Designing a minibinder for a Rap1a immunity protein domain

A tryptophan on a loop marks this site on the Rap1a immunity protein domain-containing protein from Devosia psychrophila. The site also takes in a largely nonpolar helical surface and an extended loop.

Target sequence: MKTRSKVLGVLLTAALPISPAQAEPRTMIVTVEELQEDCAGEQQLCLGFVVAVADALEATAWPAKRSCRGNEVQLQEILDYARPLIEEPDANKSDGPAFDYLANAFVEKWPC

Starting minibinder, 73 residues: MEERLKELKEILRAIRAGEIPRVIDYRNIYALAHGYLVANEEEGNEELKKIAEEVIELAEEFIEENAGQDDAQ

Modelled complex:
């Protein structure tokens, strides 16, 4: 059973209107904790997620945050940097958004 | 994998229905869909590929339209 199914709480198909009267909307698609689980068990999914974050930060189409890695930074270096961040995340970030968690780290590591 | 495809279809449905209003969730959906594409490379499921690519496209459009208002509530 995939733990990410809880991220799509609306998938409780028998009760489609799970959220209409709720005080909070469904808030997180992928948390840091969920990414940690994916990276422990689904290595290719993990790779694709991490690379997508890293590549998005180099693209000019997404100007909110940017990293400046240059040509010499190889995929393996990106993965080696990300791995301990995912395996031992900050305790206060585990239920937060995985994309932004990695993005902030990548921007700090490879600033413009 | 049938469960991955089912999850991506539900994400696509939720996006089209307007049930996902926050830019932060689209950033995570974007990366997740790319993860599924990479995980699918060996198996080569064409339906999964098409759905993941559509999810990526919609997520990119939403993020671009709201980039200057990342937390505009």
């Amino acid at each position: 059973m995939k733990t990410r199914s809880k991220v799509l709480g609306v998938l409780l198909t028998a009760a489609l209107p799970i959220s209409p009267a709720q005080a909070e909307p469904r808030t997180m698609i992928v948390t840091v904790e969920e990414l940690q689980e994916d990276c422990a068990g689904e290595q290719q999914l993990c790779l694709g997620f991490v690379v997508a974050v890293a590549d998005a930060l180099e693209a000019t189409a997404w100007p909110a945050k940017r990293s400046c890695r240059g040509n010499e930074v190889q995929l393996q270096e990106i993965l080696d940097y990300a791995r301990p961040l995912i395996e031992e995340p900050d305790a206060n970030k585990s239920d937060g958004p995985a994309f932004d968690y990695l993005a902030n780290a990548f921007v700090e590591k490879w600033p413009c | 994998m049938e469960e991955r495809l089912k999850e991506l279809k539900e994400i696509l449905r939720a996006i089209r229905a307007g049930e996902i209003p926050r830019v932060i969730d689209y950033r995570n959906i974007y990366a997740l869909a790319h993860g599924y594409l990479v995980a699918n490379e060996e198996e080569g499921n064409e339906e999964l590929k098409k759905i993941a690519e559509e999810v990526i496209e919609l997520a990119e459009e939403f993020i671009e339209e709201n980039a200057g208002q990342d937390d505009a509530q």

All structures and outcomes here were computed, so each verdict reflects a prediction about the interface and not a laboratory measurement. In the starting model, the binder's second helix made most of the contacts, reaching target Trp62, Phe49 and Phe99 among others, while the first and third helices contributed little. Each round was built on the best design so far and compared with it. All changes were in the binder.

Round 1. H34Q replaced a second-helix histidine that rested on target Ala52. The change was predicted to be tolerated but brought no clear gain, and it was not kept. Gln34 also lay against Ala52, suggesting that this contact did not require a ring.

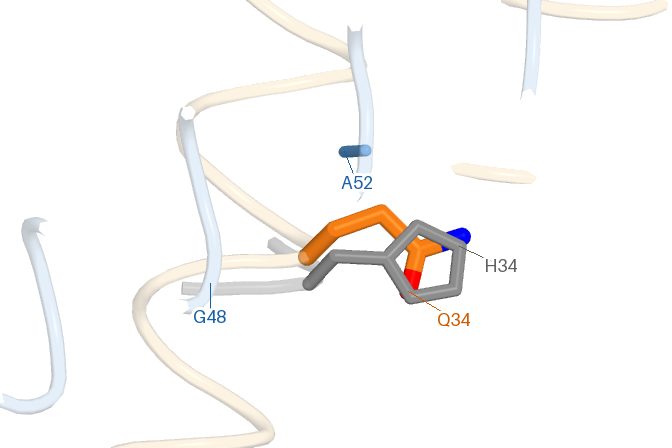
H34Q is shown near target Gly48 and Ala52, with the old side chain gray, the new one orange and target residues blue. Here and below, any dashes link polar atoms that lie close in one sampled model; only those that persist from model to model count as bonds in the text.

Round 2. E3I+Y30W altered Glu3, a first-helix residue with no lasting target contact, and Tyr30, which touched target Ala52 and Trp62 from the second helix. The result was a comparable predicted binder, so neither change went forward. Ile3 found no partner, while Trp30 kept the tyrosine's contacts and added target Ala56 and Phe99. There was apparently room for a larger ring, though the added contacts brought no evident benefit.

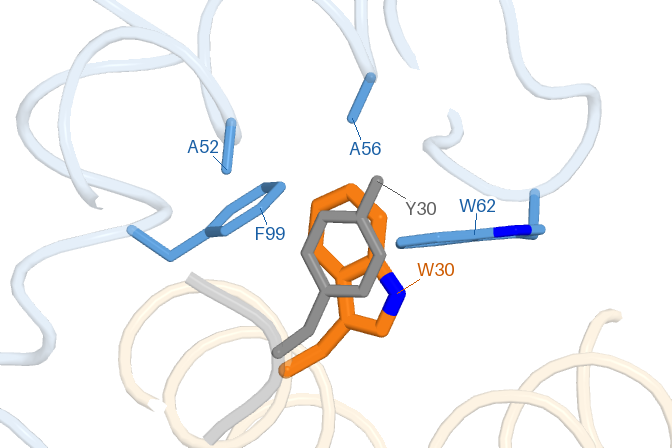
Y30W is shown with target Ala52, Ala56, Trp62 and Phe99.

Round 3. I24S+L32I changed two second-helix residues: Ile24 lay against target Pro97 and Asp100, and Leu32 against target Val30 and Phe49. The pair was predicted to be tolerated, leaving the starting design in place. Ser24 only grazed Asp100, whereas Ile32 retained both nonpolar partners. Isoleucine probably stood in for leucine, and the packing of Ile24 seemed dispensable.

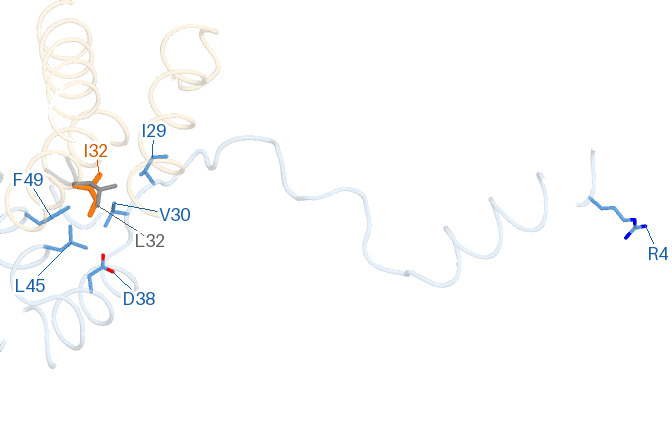
L32I appears beside target Ile29, Val30, Leu45 and Phe49.

Round 4. N28F+A39Q also fell in the second helix. Asn28 had touched target Ile29 and Val30 and hydrogen-bonded to the backbone of target Ala98 and Phe99, while Ala39 sat against target Gln44 and Leu45. This was a far poorer predicted binder and was discarded. It could not be placed on the target with confidence, so its contacts were unknown. A phenylalanine side chain cannot make asparagine's hydrogen bonds, but crowding by Gln39 may also have contributed.

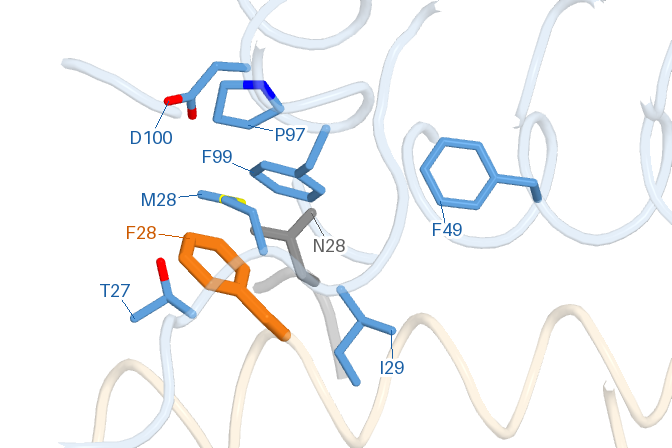
N28F is shown near target Ile29, Phe49, Pro97 and Phe99.

Round 5. P21E+N28D replaced Pro21, a loop residue without a steady partner, and put a charge at position 28, where asparagine bonded to the target backbone. Together they were predicted to be advantageous, and this became the best design so far. Glu21 met target Pro25, and binder Glu19 gained a salt bridge to target Arg26. Asp28 kept the asparagine's contacts, adding target Pro97 and a hydrogen bond to the target backbone at Val30. A compact carboxylate may suit backbone NH groups especially well, although either change could have produced the gain.

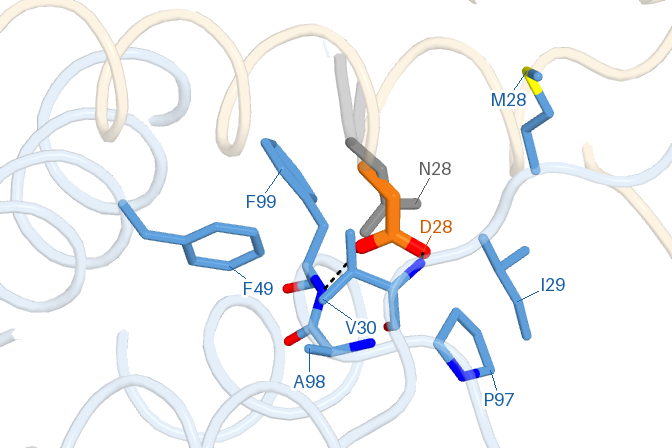
N28D is shown among target Ile29, Val30, Pro97, Ala98 and Phe99.

Round 6. D25W+D70W exchanged two aspartates for tryptophans. Asp25, in the second helix, had touched target Thr27 and Met28 and hydrogen-bonded to the backbone of target Met28 and Ile29; Asp70, in the tail, brushed target Ala64. The combination was predicted to be damaging and was dropped. Trp25 lay on Met28 and Ile29 without those bonds, and Trp70 met target Pro63. The binder shifted, gaining some contacts but losing the salt bridges from its Arg4 and Glu10 to target Glu42 and Arg26, respectively. Loss of a polar anchor at position 25 was a plausible cause, though not an isolated one.

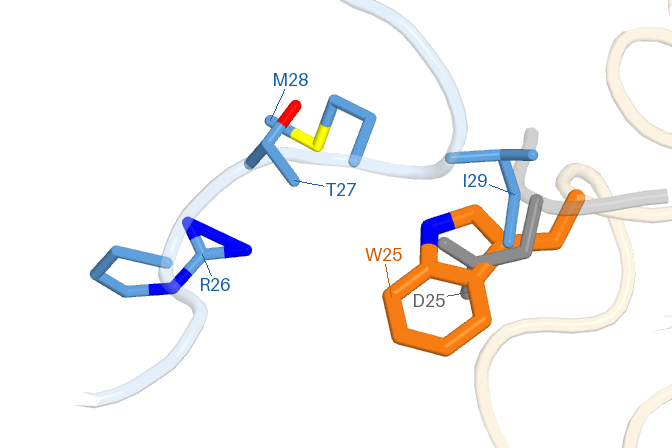
D25W appears with target Arg26, Thr27, Met28 and Ile29.

Round 7. R4Y replaced the first-helix arginine that formed a salt bridge with target Glu42. The variant was a better predicted binder and was carried forward. Tyr4 both hydrogen-bonded to Glu42 and packed against it. A rigid ring with a polar tip perhaps fitted this glutamate better than a flexible, charged chain did.

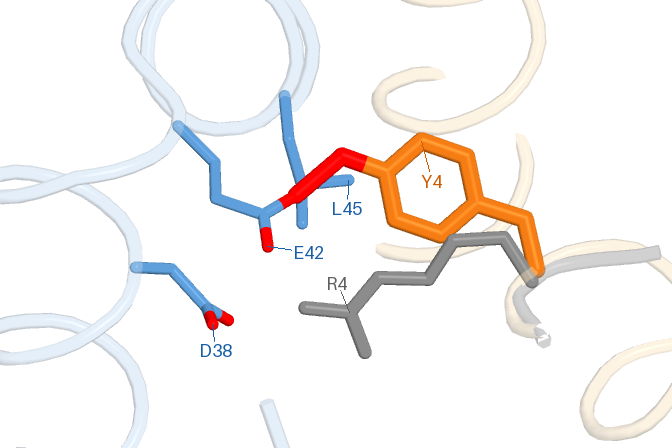
R4Y is shown with target Asp38, Glu42 and Leu45.

Round 8. Y4I put an aliphatic side chain where tyrosine engaged target Glu42. This was predicted to be damaging, so Tyr4 stayed. Ile4 made no consistent target contact, implying that hydrophobicity could not substitute for tyrosine's reach and hydroxyl group.

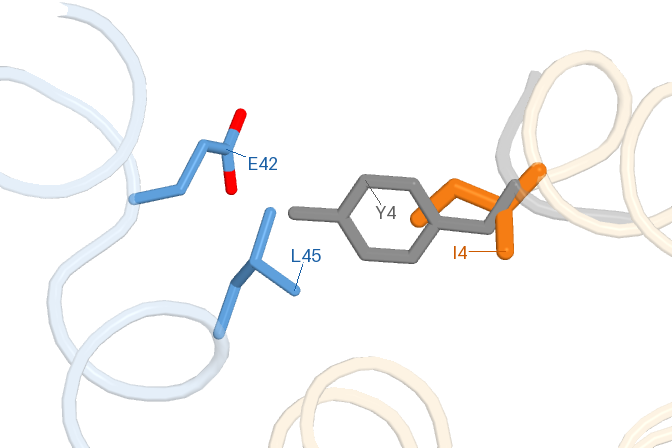
Y4I is shown near target Glu42 and Leu45.

Round 9. A31V enlarged a second-helix alanine nestled against target Phe49 and Phe99. A much poorer predicted binder resulted, and alanine was retained. Val31 touched both rings plus target Ala52 and Val53, and binder Arg22 gained a hydrogen bond to target Thr27. However, binder Glu19 and Asp25 lost hydrogen bonds to the target backbone at Arg26 and Ile29, and binder Asp28 no longer packed against target Val30. The branched side chain probably acted as a wedge, disturbing the fit along the target loop.

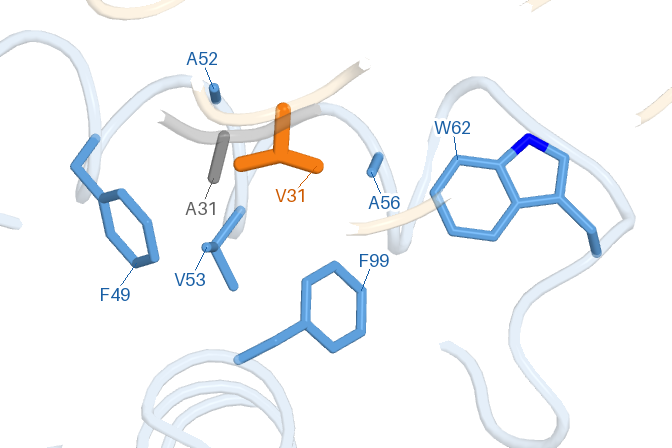
A31V appears among target Phe49, Ala52, Val53 and Phe99.

Round 10. D28M+D70V removed the carboxylate bonded to the backbone of target Val30, Ala98 and Phe99, along with a tail aspartate that now had no steady partner. The pair was predicted to be damaging and was set aside. Met28 of the binder packed broadly, including against target Met28 and Phe99, but made no hydrogen bonds; Val70 remained free. Binder Asp25 also lost its bond to target Ile29, and binder Leu32 its contact with target Phe49. Nonpolar packing seemingly could not replace the polar network.

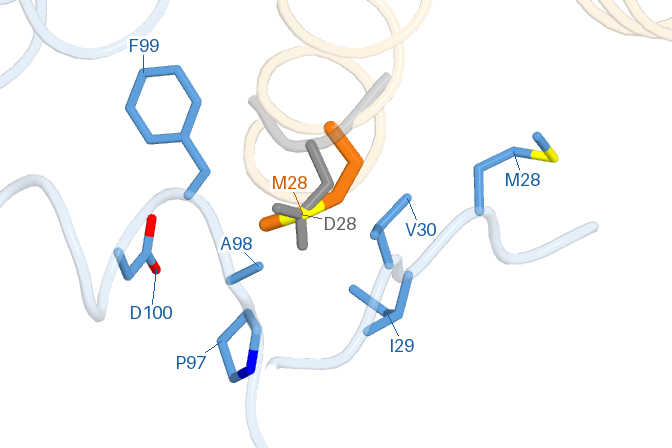
D28M is shown with target Met28, Ile29, Val30, Pro97 and Phe99.

Round 11. A31N introduced an amide where alanine's methyl group met target Phe49 and Phe99. The change was predicted to be severely damaging and was rejected. No reliable bound arrangement emerged. As with valine, extra bulk was a likely problem, here perhaps compounded by burying a polar group against aromatic rings.

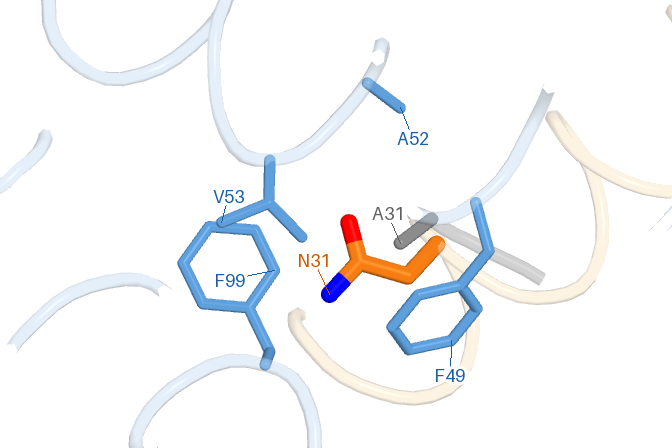
A31N is laid onto the earlier design's pose, beside target Phe49, Ala52, Val53 and Phe99.

Round 12. R27I+G35Q altered two second-helix positions. Arg27 had lain against target Trp62 and Phe99 and formed a salt bridge with target Asp100, while Gly35 skimmed target Gln44, Leu45, Gly48 and Phe49. The variant was a far poorer predicted binder and went no further. Its placement on the target was too uncertain to interpret. Isoleucine could not supply the salt bridge, and glutamine may have been too large where the helices approached closely; either could account for the result.

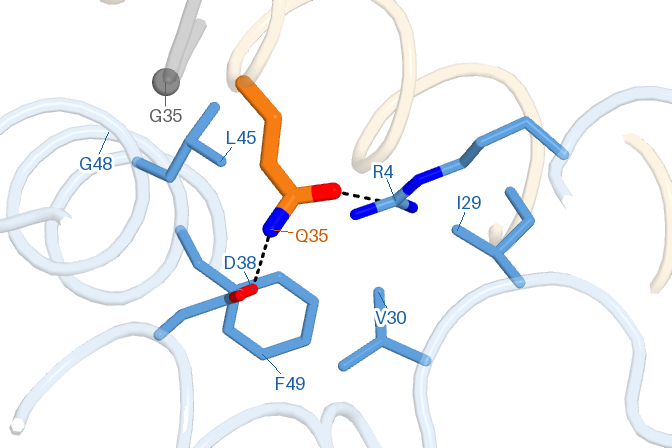
G35Q is shown near target Val30, Leu45, Gly48 and Phe49.

Round 13. E64M replaced a third-helix glutamate that leaned on target Trp62. It was predicted to be tolerated, and the best design so far stood. Met64 touched target Ala61 instead, apparently trading one peripheral contact for another.

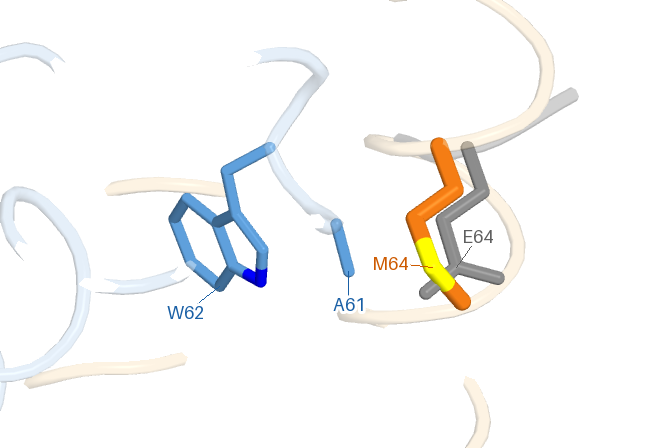
E64M appears beside target Ala61 and Trp62.

Round 14. Y4K+D28N replaced the tyrosine at target Glu42 and returned the backbone-binding Asp28 to asparagine. This made a poorer predicted binder, and both changes were dropped. Lys4 formed a salt bridge with Glu42, and Asn28 still bonded to target Val30, Ala98 and Phe99 but packed less widely. Despite some new packing elsewhere, binder Glu19 lost its salt bridge to target Arg26 and binder Asp25 its bond to target Ile29. The result fitted a preference for tyrosine and aspartate without separating their contributions.

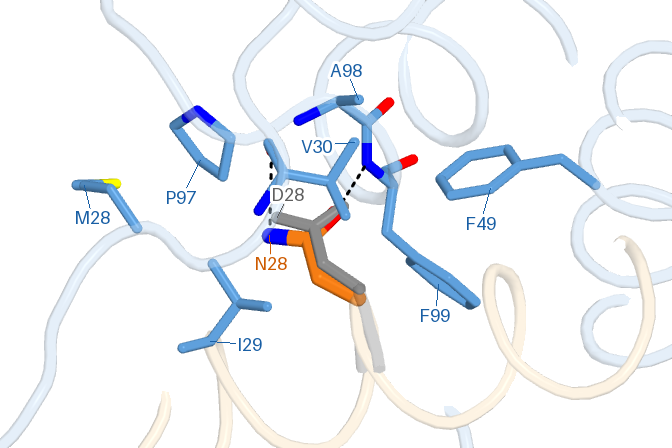
D28N is shown among target Ile29, Val30, Pro97, Ala98 and Phe99.

Round 15. Y4K+G35A again replaced the tyrosine at target Glu42, and added a methyl group where Gly35 skimmed the target helix. The changes were predicted to be damaging and were not adopted. Lys4 paired with Glu42 and touched target Leu45, while Ala35 pressed on target Leu45, Gly48 and Phe49. Binder Leu32 lost contact with Phe49, hinting that even a methyl group disturbed the fit, although losing Tyr4 might alone explain the outcome.

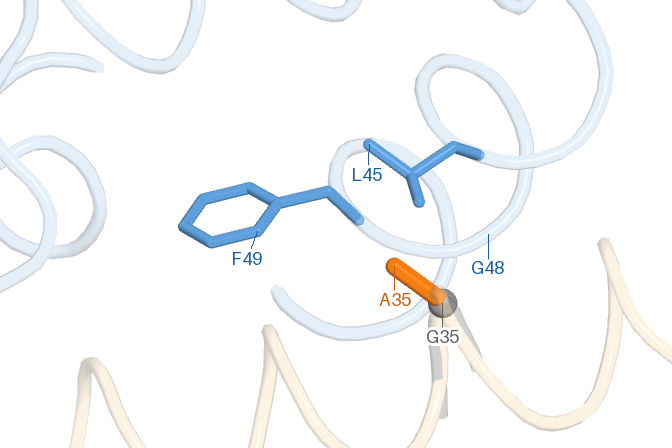
G35A is shown with target Leu45, Gly48 and Phe49.

Round 16. I20L+L32A changed loop residue Ile20, which touched target Met28, and shortened Leu32, which covered target Val30 and Phe49. The outcome was a poorer predicted binder, so neither was kept. Leu20 held on to Met28 and added target Arg26, but Ala32 reached only Phe49. Reduced nonpolar packing at position 32 was a reasonable explanation, consistent with the earlier tolerance of isoleucine, though Leu20 may have contributed.

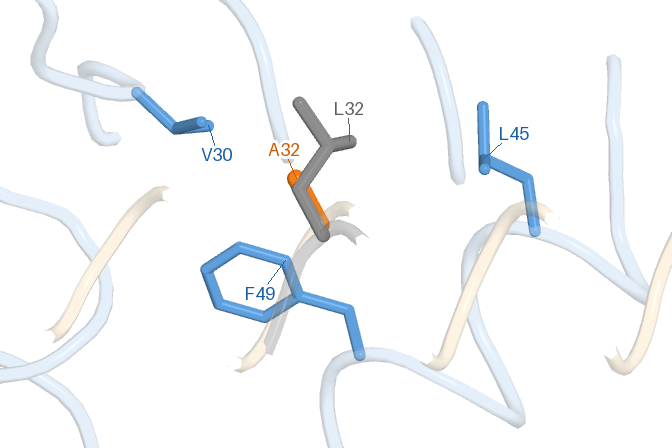
L32A appears near target Val30, Leu45 and Phe49.

Round 17. D28S+I63N shortened the backbone-binding Asp28 and replaced Ile63, a third-helix residue resting on target Trp62. The pair was predicted to be damaging and was left behind. Ser28 bonded to target Val30 but not Ala98 or Phe99, and binder Asp25 lost its bond to target Ile29. Asn63 still touched Trp62 and added a hydrogen bond to the backbone of target Ala61. Serine was probably too short to bridge both target segments, though its effect was not isolated.

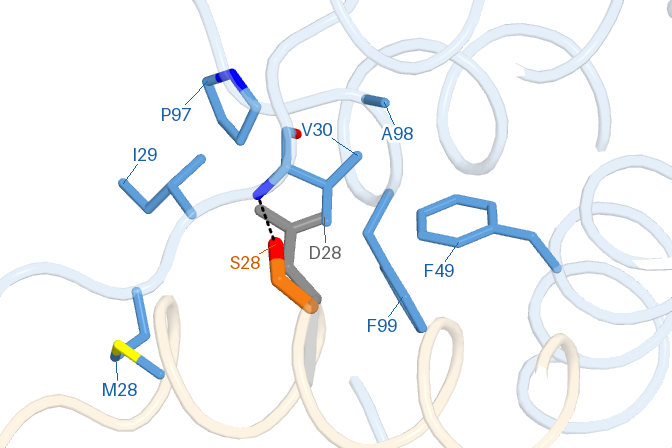
D28S is shown with target Ile29, Val30, Ala98 and Phe99.

The best design overall came from round 7 and carried R4Y+P21E+N28D. It was a far better predicted binder than the start, with a confidently modelled interface.

Final sequence: MEEYLKELKEILRAIRAGEIERVIDYRDIYALAHGYLVANEEEGNEELKKIAEEVIELAEEFIEENAGQDDAQ

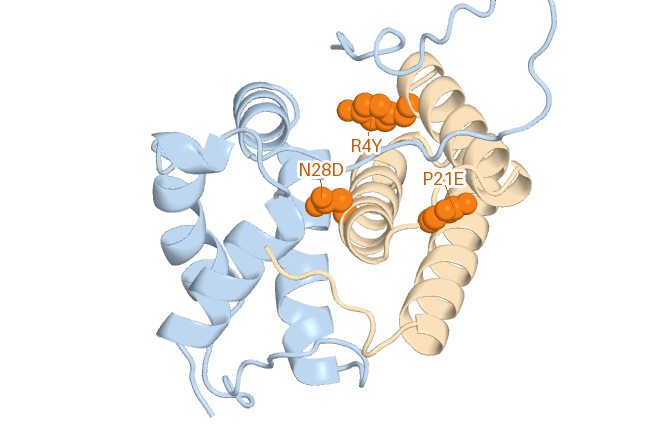
The whole final complex is shown with the target pale blue, the binder pale orange and the side chains that differ from the start as orange spheres.

The predictions favored a second helix that sat close against the target, with a small Ala31 at target Phe49 and Phe99 and a larger aliphatic residue, leucine or isoleucine, at position 32. Gly35 and Arg27, the latter reaching target Trp62 and Asp100, also seemed worth preserving, though they were changed only in pairs. Along the target's exposed backbone, the favored designs offered short hydrogen-bond acceptors, Asp25 and Asp28, accompanied by Glu21 in the binder loop. At target Glu42 they preferred Tyr4 to arginine or isoleucine. Binder positions 3, 24, 30, 34 and 64 accepted the substitutions tried. The predictions argued most clearly against enlarging Ala31, and more tentatively against filling the space at Gly35, shortening Leu32 or trading hydrogen bonds to the target backbone for nonpolar bulk.